Scientist: The target is a NifU N-terminal domain-containing protein of the NIF FeS cluster assembly system, from the Microgenomates group: MSDLYQAVLLDELKHPQHKQSLPDPDSVARAVNVSCGDDLTVYLKFSSDQTILDIGWQGNGCAIAQVTMSLLSAHIQGKRVKDVMALTQSDLENLIGIKQISLGRVKCLMLGLEAVQRAIQKTKK

The starting design is an antibody Fv: VH: EVQLQQSGPELVKPGASVKMSCKASGYSFDFSTDHWVKQKPGQGLEWIGFIDNYSDTPKYNEKFKGKATLTSDKSSSTAYMELSSLTSKDSAVYYCARDDGFTDILPYWGQGTTLTVSS VL: DVLMTQTPLSLPVSLGDQASISCRSSQSLVDEDGNNFLEWYLQKPGQSPKLLIYKASNRASGVPDRFSGSGSGTDFTLKISRVEAEDLGVYYCFQTAQYPYTFGGGTKLEIK

Folding the sequences together gives this model.
């Protein structure tokens, strides 16, 4: 077990990045995982060149959902929409450093990315 | 090293409720799941459910919904199981087991709490 | 529910023998990435279960290399190359691929 990496994730849970709404967002999308009670809402602003200019998020959920959304939000700010749409489960596992996650929590892991990708697709960008 | 300490044995009458505890020191409680397991005398293991210690959100084996209630308390790093409407069929040893990083891989087990429901 | 069937129910051995324990699941425990959500636990008399193997084939910390796990999908095997006295007890397989999580019925390893 990586004690150093666990400490990073615990700090992220206590000080989540971008966990707030945005004023006048370009797109808003919600994703829900009823089995875990997770509920995330994502707010996006885009630049004219199809990059993620700004991101906010709100919601409740398990630690995996919260820490993944927090790290994901920081990771995708300034990224091209195309690159964000191409992100995979493996990318999220690498981002949070947990490869041994239980099968039942994969939906929690993916919830934030689902919400982000829905928000992108609503704008067709 | 993680050591799980469970509450002591319980002798109770049918129809009562009991709440047992599972506590550890020396690691982050918030980044773990506590599982509860039933073992009747001379029998195998049966999974009751787990509690997510970050969100205080349980997941139950349907067989134990209505019988077991799982909770956790971050401030004391303690997980709890309450069993209600007790009958002699509930007499068993109950274990808690804790994962690390939400893996459902259970390297840490408590010593078990023996529940005896007098007939 | 995923039914976990262990054989044999009882396995008498002499110290130093090889032992082999089978676990079969009624549904596949492997995901798209090839991970098998199958664990092995040993419960010695009067003790709590202890983790031996996770993800079908990985030894937990402190588990001697005489223990090995193998198999994929629905058929899994735990082998002990040279049984020692501290290996005696009841072995359980456990699946975490689907809710509810389920244990096998157990295999008692005992001295002949």

How does it sit on the target?

Colleague: All structures and binding outcomes here are computed predictions, not measurements. Numbering runs sequentially along each chain. Heavy Phe102, in CDR-H3, rests against target Ala63, Ile64 and Arg105, with a backbone hydrogen bond to target Ser102. Heavy Asp104 also hydrogen-bonds to that serine, while heavy Thr33 and Asp52 engage the arginine. Heavy Phe31 covers a hydrophobic patch including target Leu9, Leu10 and Leu13, and the light chain lies along target Gln100 to Gly104.

Scientist: Do heavy p.Asp30Val and p.Ile105Leu compromise recognition of the target?

Colleague: Yes, predicted recognition is severely compromised. In the parent, meaning the best design so far, heavy Asp30 leans on target Leu10 and heavy Ile105 only grazes target Gln100. The variant cannot be placed reliably, so contacts offer no explanation, and neither substitution is kept.

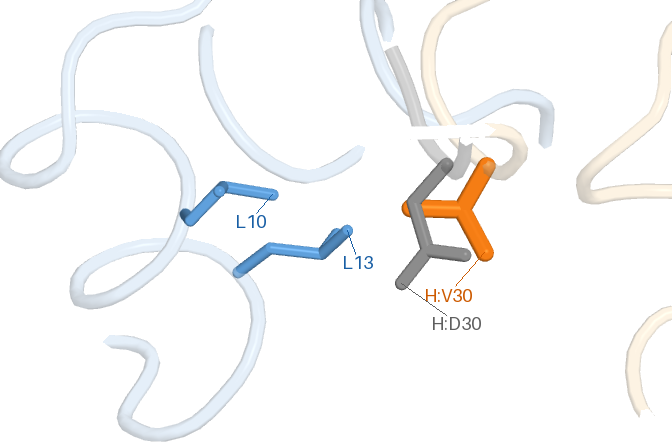
Heavy p.Asp30Val is shown with the old side chain gray, the new one orange, and target Leu10 and Leu13 blue. The close-ups each come from a single predicted structure, whose polar contacts are dashed; a bond that most other predictions lack is treated as absent in the text.

Scientist: Does the variant with heavy p.Ser28Ala and p.Thr33Ala bind more tightly than the parent?

Colleague: No, it is predicted to bind far less tightly, with no dependable pose. Heavy Ser28 hardly reaches target Leu10, but heavy Thr33 hydrogen-bonds to target Arg105. Losing the threonine hydroxyl may be the cost, though the pair cannot establish that.

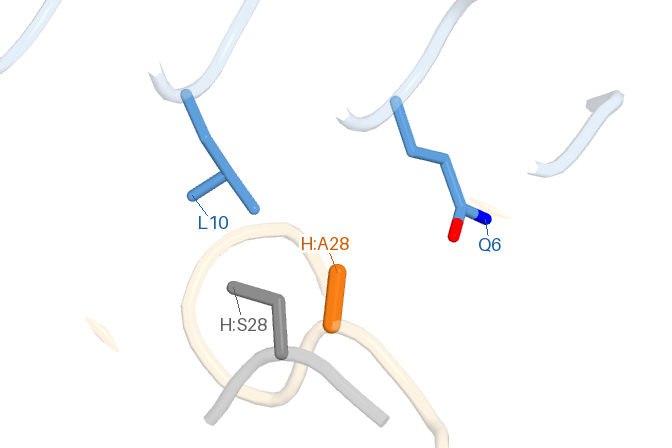
Heavy p.Ser28Ala appears beside target Gln6 and Leu10.

Scientist: Is the antibody a worse binder after heavy p.Thr33Asp?

Colleague: Yes, it is modelled to bind worse. The hydrogen bond to target Arg105 becomes a salt bridge, but heavy Phe102 loses its backbone bond to target Ser102, and light Asp33 comes near the like-charged target Glu93. Those costs may outweigh the new ion pair, and threonine stays.

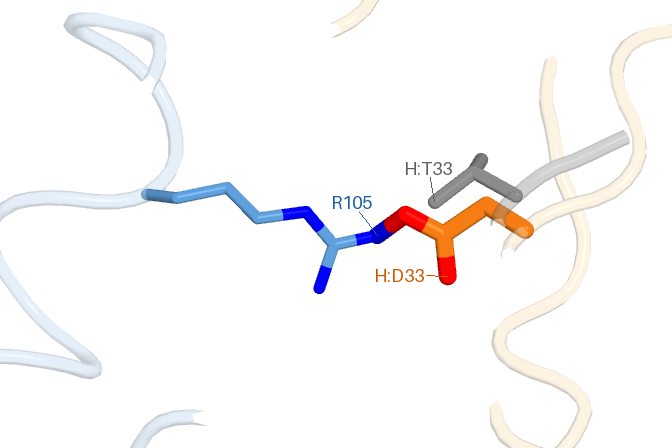
Heavy p.Thr33Asp appears with target Arg105.

Scientist: In which direction do heavy p.Ser28Ala and light p.Asp33Arg push binding?

Colleague: Upward, in the prediction, and both enter the parent. Light Asp33 only brushes target Gln89, whereas arginine packs against it, hydrogen-bonds to it and forms a salt bridge with target Glu93. Heavy Ala28 gains packing and a backbone hydrogen bond with target Gln6. A positive charge plausibly suits the glutamate, but either substitution could contribute.

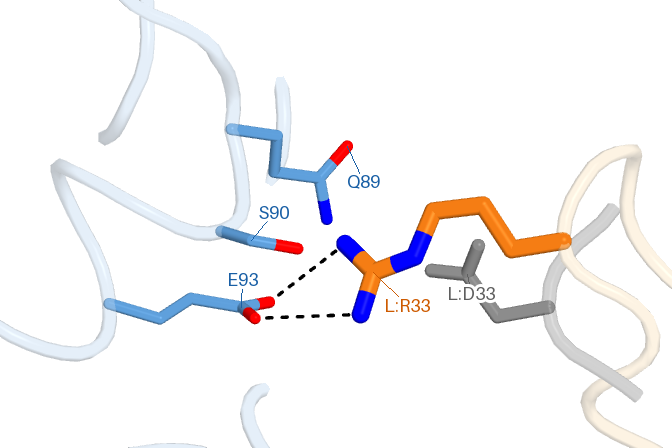
Light p.Asp33Arg is drawn with target Gln89, Ser90 and Glu93.

Scientist: Is binding lower or higher after heavy p.Asp104Ser?

Colleague: Much lower, as computed. The aspartate sits against target Ser102 and hydrogen-bonds to it, while the shorter, neutral serine scarcely reaches target Ser102 or Arg105. Heavy Asp30 and Phe31 also lose target Leu10. A new salt bridge from heavy Asp99 to target Arg105 apparently cannot compensate.

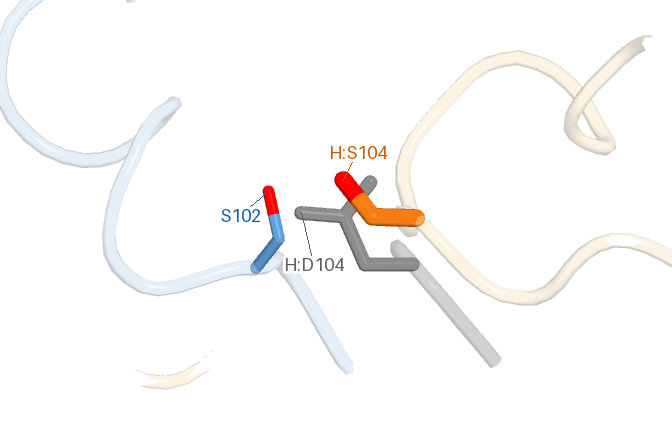
Heavy p.Asp104Ser appears beside target Ser102.

Scientist: Is binding impaired by heavy p.Asp52Pro?

Colleague: Yes, predicted binding is badly impaired. The salt bridge to target Arg105 disappears, and proline makes no lasting contact in its place. Heavy Phe102 also loses target Ala63. Proline restricts the backbone, so it may distort CDR-H2 as well as removing a charge.

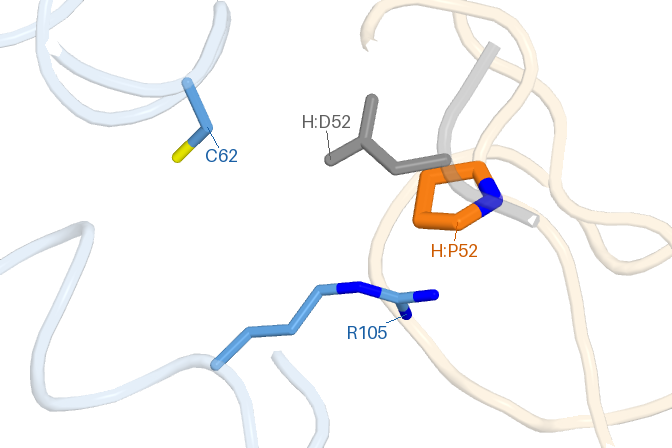
Heavy p.Asp52Pro is shown with target Cys62 and Arg105.

Scientist: Do heavy p.Asp104Tyr and light p.Arg33Asn compromise recognition?

Colleague: Yes, predicted recognition falls sharply. The substitutions replace both the aspartate bonded to target Ser102 and the arginine paired with target Glu93. Either loss could matter, but no trustworthy pose emerges to show the new contacts. The parent stands.

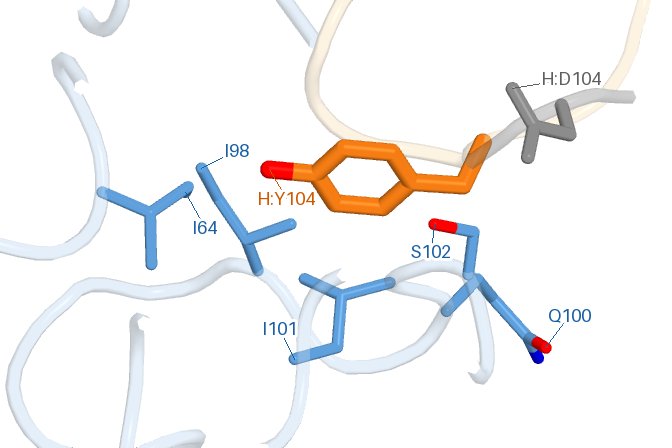
Heavy p.Asp104Tyr is overlaid on the parent's pose, near target Ile64, Ile98, Gln100, Ile101 and Ser102.

Scientist: Does the variant with heavy p.Phe31Leu and light p.Phe37Tyr bind more tightly than the parent?

Colleague: Yes, it is predicted to bind more tightly, and it becomes the parent. Heavy Leu31 keeps target Leu9 and Leu10, exchanging target Leu13, Val67 and Ile98 for Met1 and Gln6. Light Tyr37 meets target Leu103 just as phenylalanine does. A smaller hydrophobic side chain may fit the leucine-rich helix better, though its effect is not isolated.

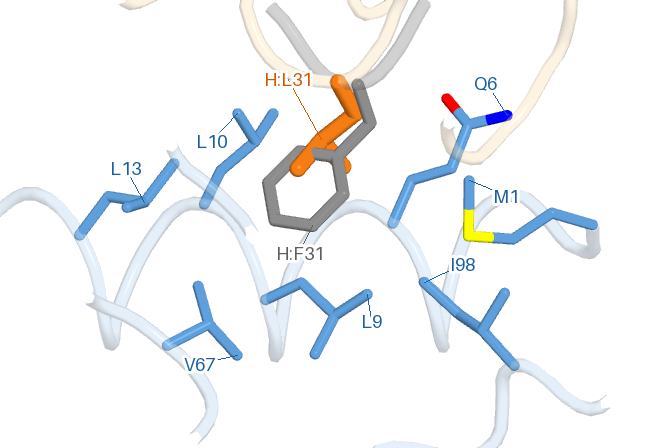
Heavy p.Phe31Leu appears among target residues including Gln6, Leu9, Leu10 and Leu13.

Scientist: Is the antibody a worse binder after heavy p.Asp52Glu?

Colleague: No, it is expected to bind better, so glutamate is carried forward. This position gives up its salt bridge to target Arg105 and lies against target Cys62. Heavy Asp99 takes over the arginine, and heavy Phe102 gains target Ile98 and Ile101. The extra methylene seems to allow closer packing while keeping the charge.

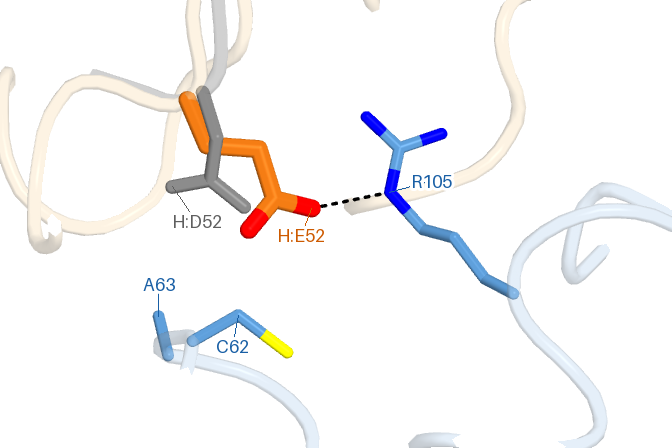
Heavy p.Asp52Glu is drawn with target Cys62, Ala63 and Arg105.

Scientist: In which direction does light p.Ala97Met push binding?

Colleague: Nowhere much; predicted binding stays about level. Methionine packs against target Leu103, which alanine only skims, but light Tyr37 loses contact with target Ser102. The gain and loss may cancel, and alanine stays.

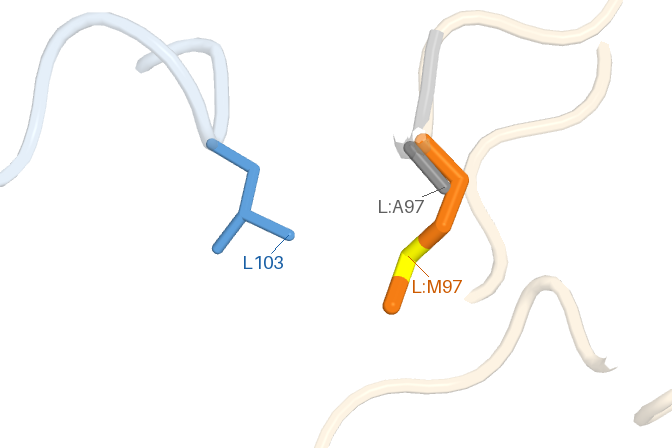
Light p.Ala97Met appears beside target Leu103.

Scientist: Is binding lower or higher after heavy p.Tyr27Ser, heavy p.Leu31Tyr and light p.Ala97Ser?

Colleague: Far lower, in the prediction. Heavy Ser27 lacks the ring that lies against target Met1 and Gln6. Heavy Tyr31 reaches target Leu13 and hydrogen-bonds to the backbone of target Leu10, but also gives up Gln6. Light position 97 remains marginal. A looser hold on that helix could explain the drop, though no single substitution can be blamed.

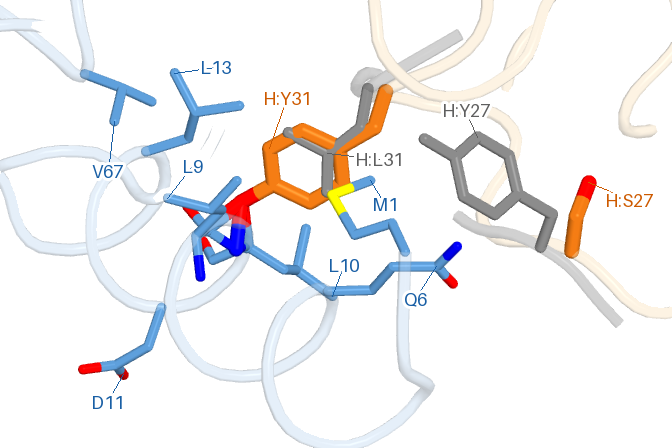
Heavy p.Leu31Tyr and p.Tyr27Ser are shown with target residues including Met1, Gln6, Leu10 and Leu13.

Scientist: Is binding impaired by heavy p.Tyr54Phe and p.Asp104Gly?

Colleague: Yes, modelled binding is greatly impaired. Heavy Phe54 keeps target Leu13, Ala63 and Gln66 but loses Cys62. Heavy Gly104 forfeits the aspartate's hydrogen bond to target Ser102 and the salt bridge it makes to target Arg105 in this parent. Heavy Asp99 loses that arginine too. Given the serine variant, I suspect the missing aspartate, without clearing the phenylalanine.

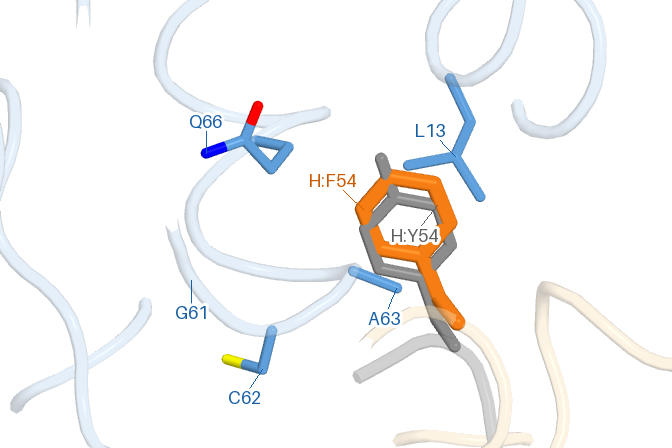
Heavy p.Tyr54Phe appears with target Leu13, Gly61, Cys62, Ala63 and Gln66.

Scientist: Do heavy p.Phe102Trp, light p.Tyr54Ser and light p.Lys55Leu compromise recognition?

Colleague: No, predicted recognition improves, and all three join the parent. Tryptophan keeps the backbone bond to target Ser102 and the packing against target Ala63, Ile64, Ile98 and Arg105, trading Ile101 for Leu9. Its larger ring may fill this mostly hydrophobic site better. Meanwhile, light Ser54 lets go of target Gln100 and light Leu55 settles against it, so the credit cannot be assigned.

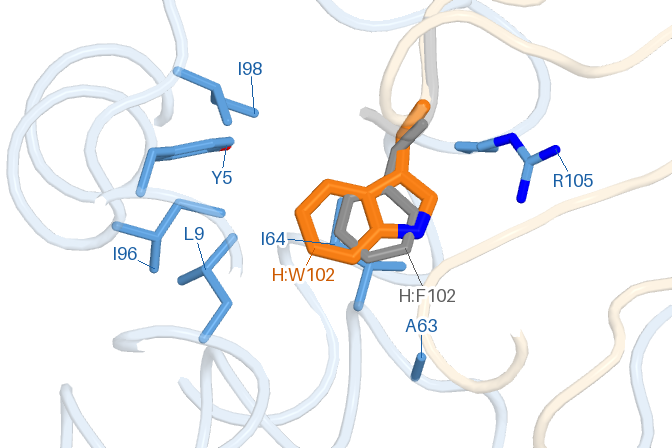
Heavy p.Phe102Trp is drawn among target residues including Leu9, Ala63, Ile64, Ile98 and Arg105.

Scientist: Does the variant with heavy p.Ser55Tyr, heavy p.Asp100Ser and light p.Leu55Val bind more tightly than the parent?

Colleague: No, far less tightly, as computed. Heavy Tyr55 spreads over target Leu13, Cys62, Ala63 and Gln66, whereas serine hardly meets the target. Heavy position 100 still just grazes target Met1, and light Val55 retains target Gln100. Heavy Ala28 loses target Leu10, but the contacts do not explain so large a fall.

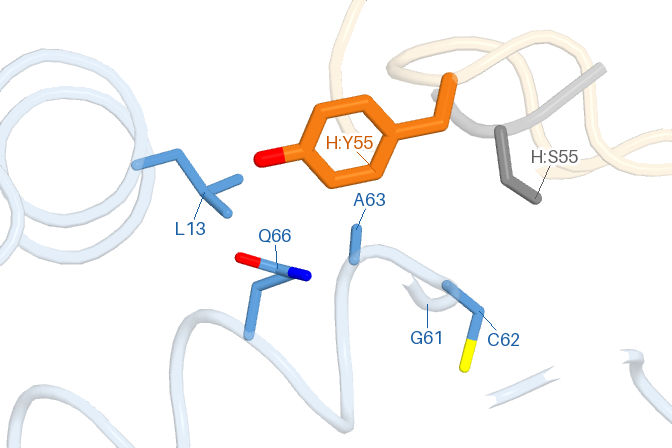
Heavy p.Ser55Tyr appears with target Leu13, Gly61, Cys62, Ala63 and Gln66.

Scientist: Is the antibody a worse binder after heavy p.Leu31Tyr and light p.Arg33Phe?

Colleague: Yes, it is predicted to bind much worse, and its placement is uncertain. Phenylalanine cannot reproduce the arginine's salt bridge to target Glu93, and tyrosine may be too bulky or polar where leucine meets target Gln6, Leu9, Leu10 and Leu13. Either could be responsible.

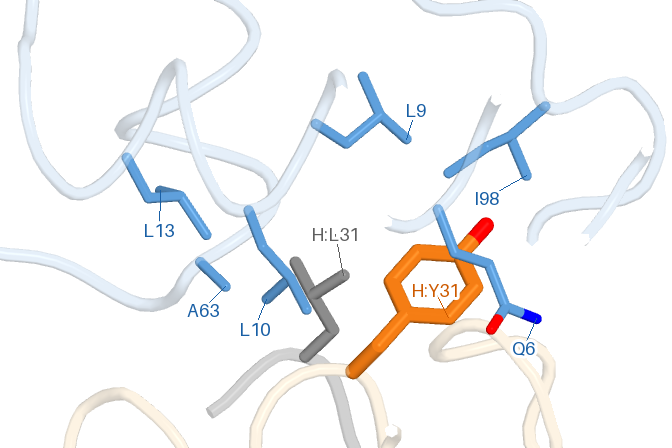
Heavy p.Leu31Tyr is shown with target Gln6, Leu9, Leu10, Leu13, Ala63 and Ile98.

Scientist: Which design is best overall?

Colleague: The one carrying heavy p.Ser28Ala, p.Phe31Leu, p.Asp52Glu and p.Phe102Trp, with light p.Asp33Arg, p.Phe37Tyr, p.Tyr54Ser and p.Lys55Leu. It is predicted to bind far better than the start, with a confidently modelled interface. Its sequence is: VH: EVQLQQSGPELVKPGASVKMSCKASGYAFDLSTDHWVKQKPGQGLEWIGFIENYSDTPKYNEKFKGKATLTSDKSSSTAYMELSSLTSKDSAVYYCARDDGWTDILPYWGQGTTLTVSS VL: DVLMTQTPLSLPVSLGDQASISCRSSQSLVDERGNNYLEWYLQKPGQSPKLLISLASNRASGVPDRFSGSGSGTDFTLKISRVEAEDLGVYYCFQTAQYPYTFGGGTKLEIK

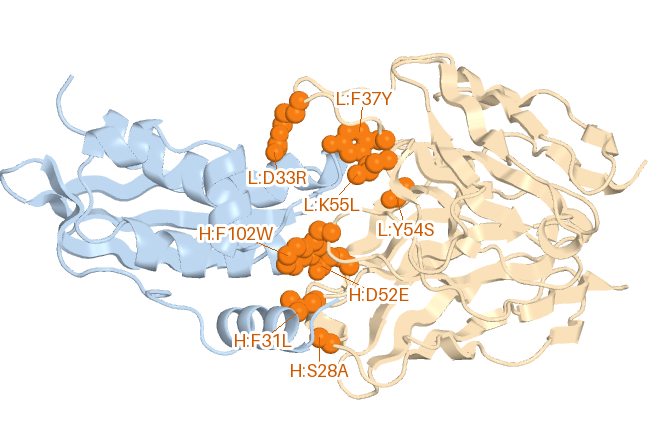
The whole final complex shows the target pale blue, the antibody pale orange, and side chains that differ from the start as orange spheres.

Scientist: What does this target want from a binder?

Colleague: The predictions favor a large aromatic at heavy 102, packed among target Ala63, Ile64 and Ile98 and backbone-bonded to target Ser102. Around target Arg105 they favor heavy Thr33, Asp99 and Asp104, with the last also holding target Ser102, and they prefer glutamate at heavy 52, beside target Cys62. Heavy Leu31 on the leucine-rich helix, light Arg33 facing target Glu93, light Tyr37 on target Leu103 and light Leu55 on target Gln100 extend the interface, although these, like the tryptophan, are supported only in combinations.

They disfavor replacing heavy Asp104, proline at heavy 52 and aspartate at heavy 33. Variants with tyrosine at heavy 31, or that remove light Arg33, also fare poorly, with less certain blame. An added salt bridge or wider packing is not enough in itself, so judge each substitution by what happens across the whole interface.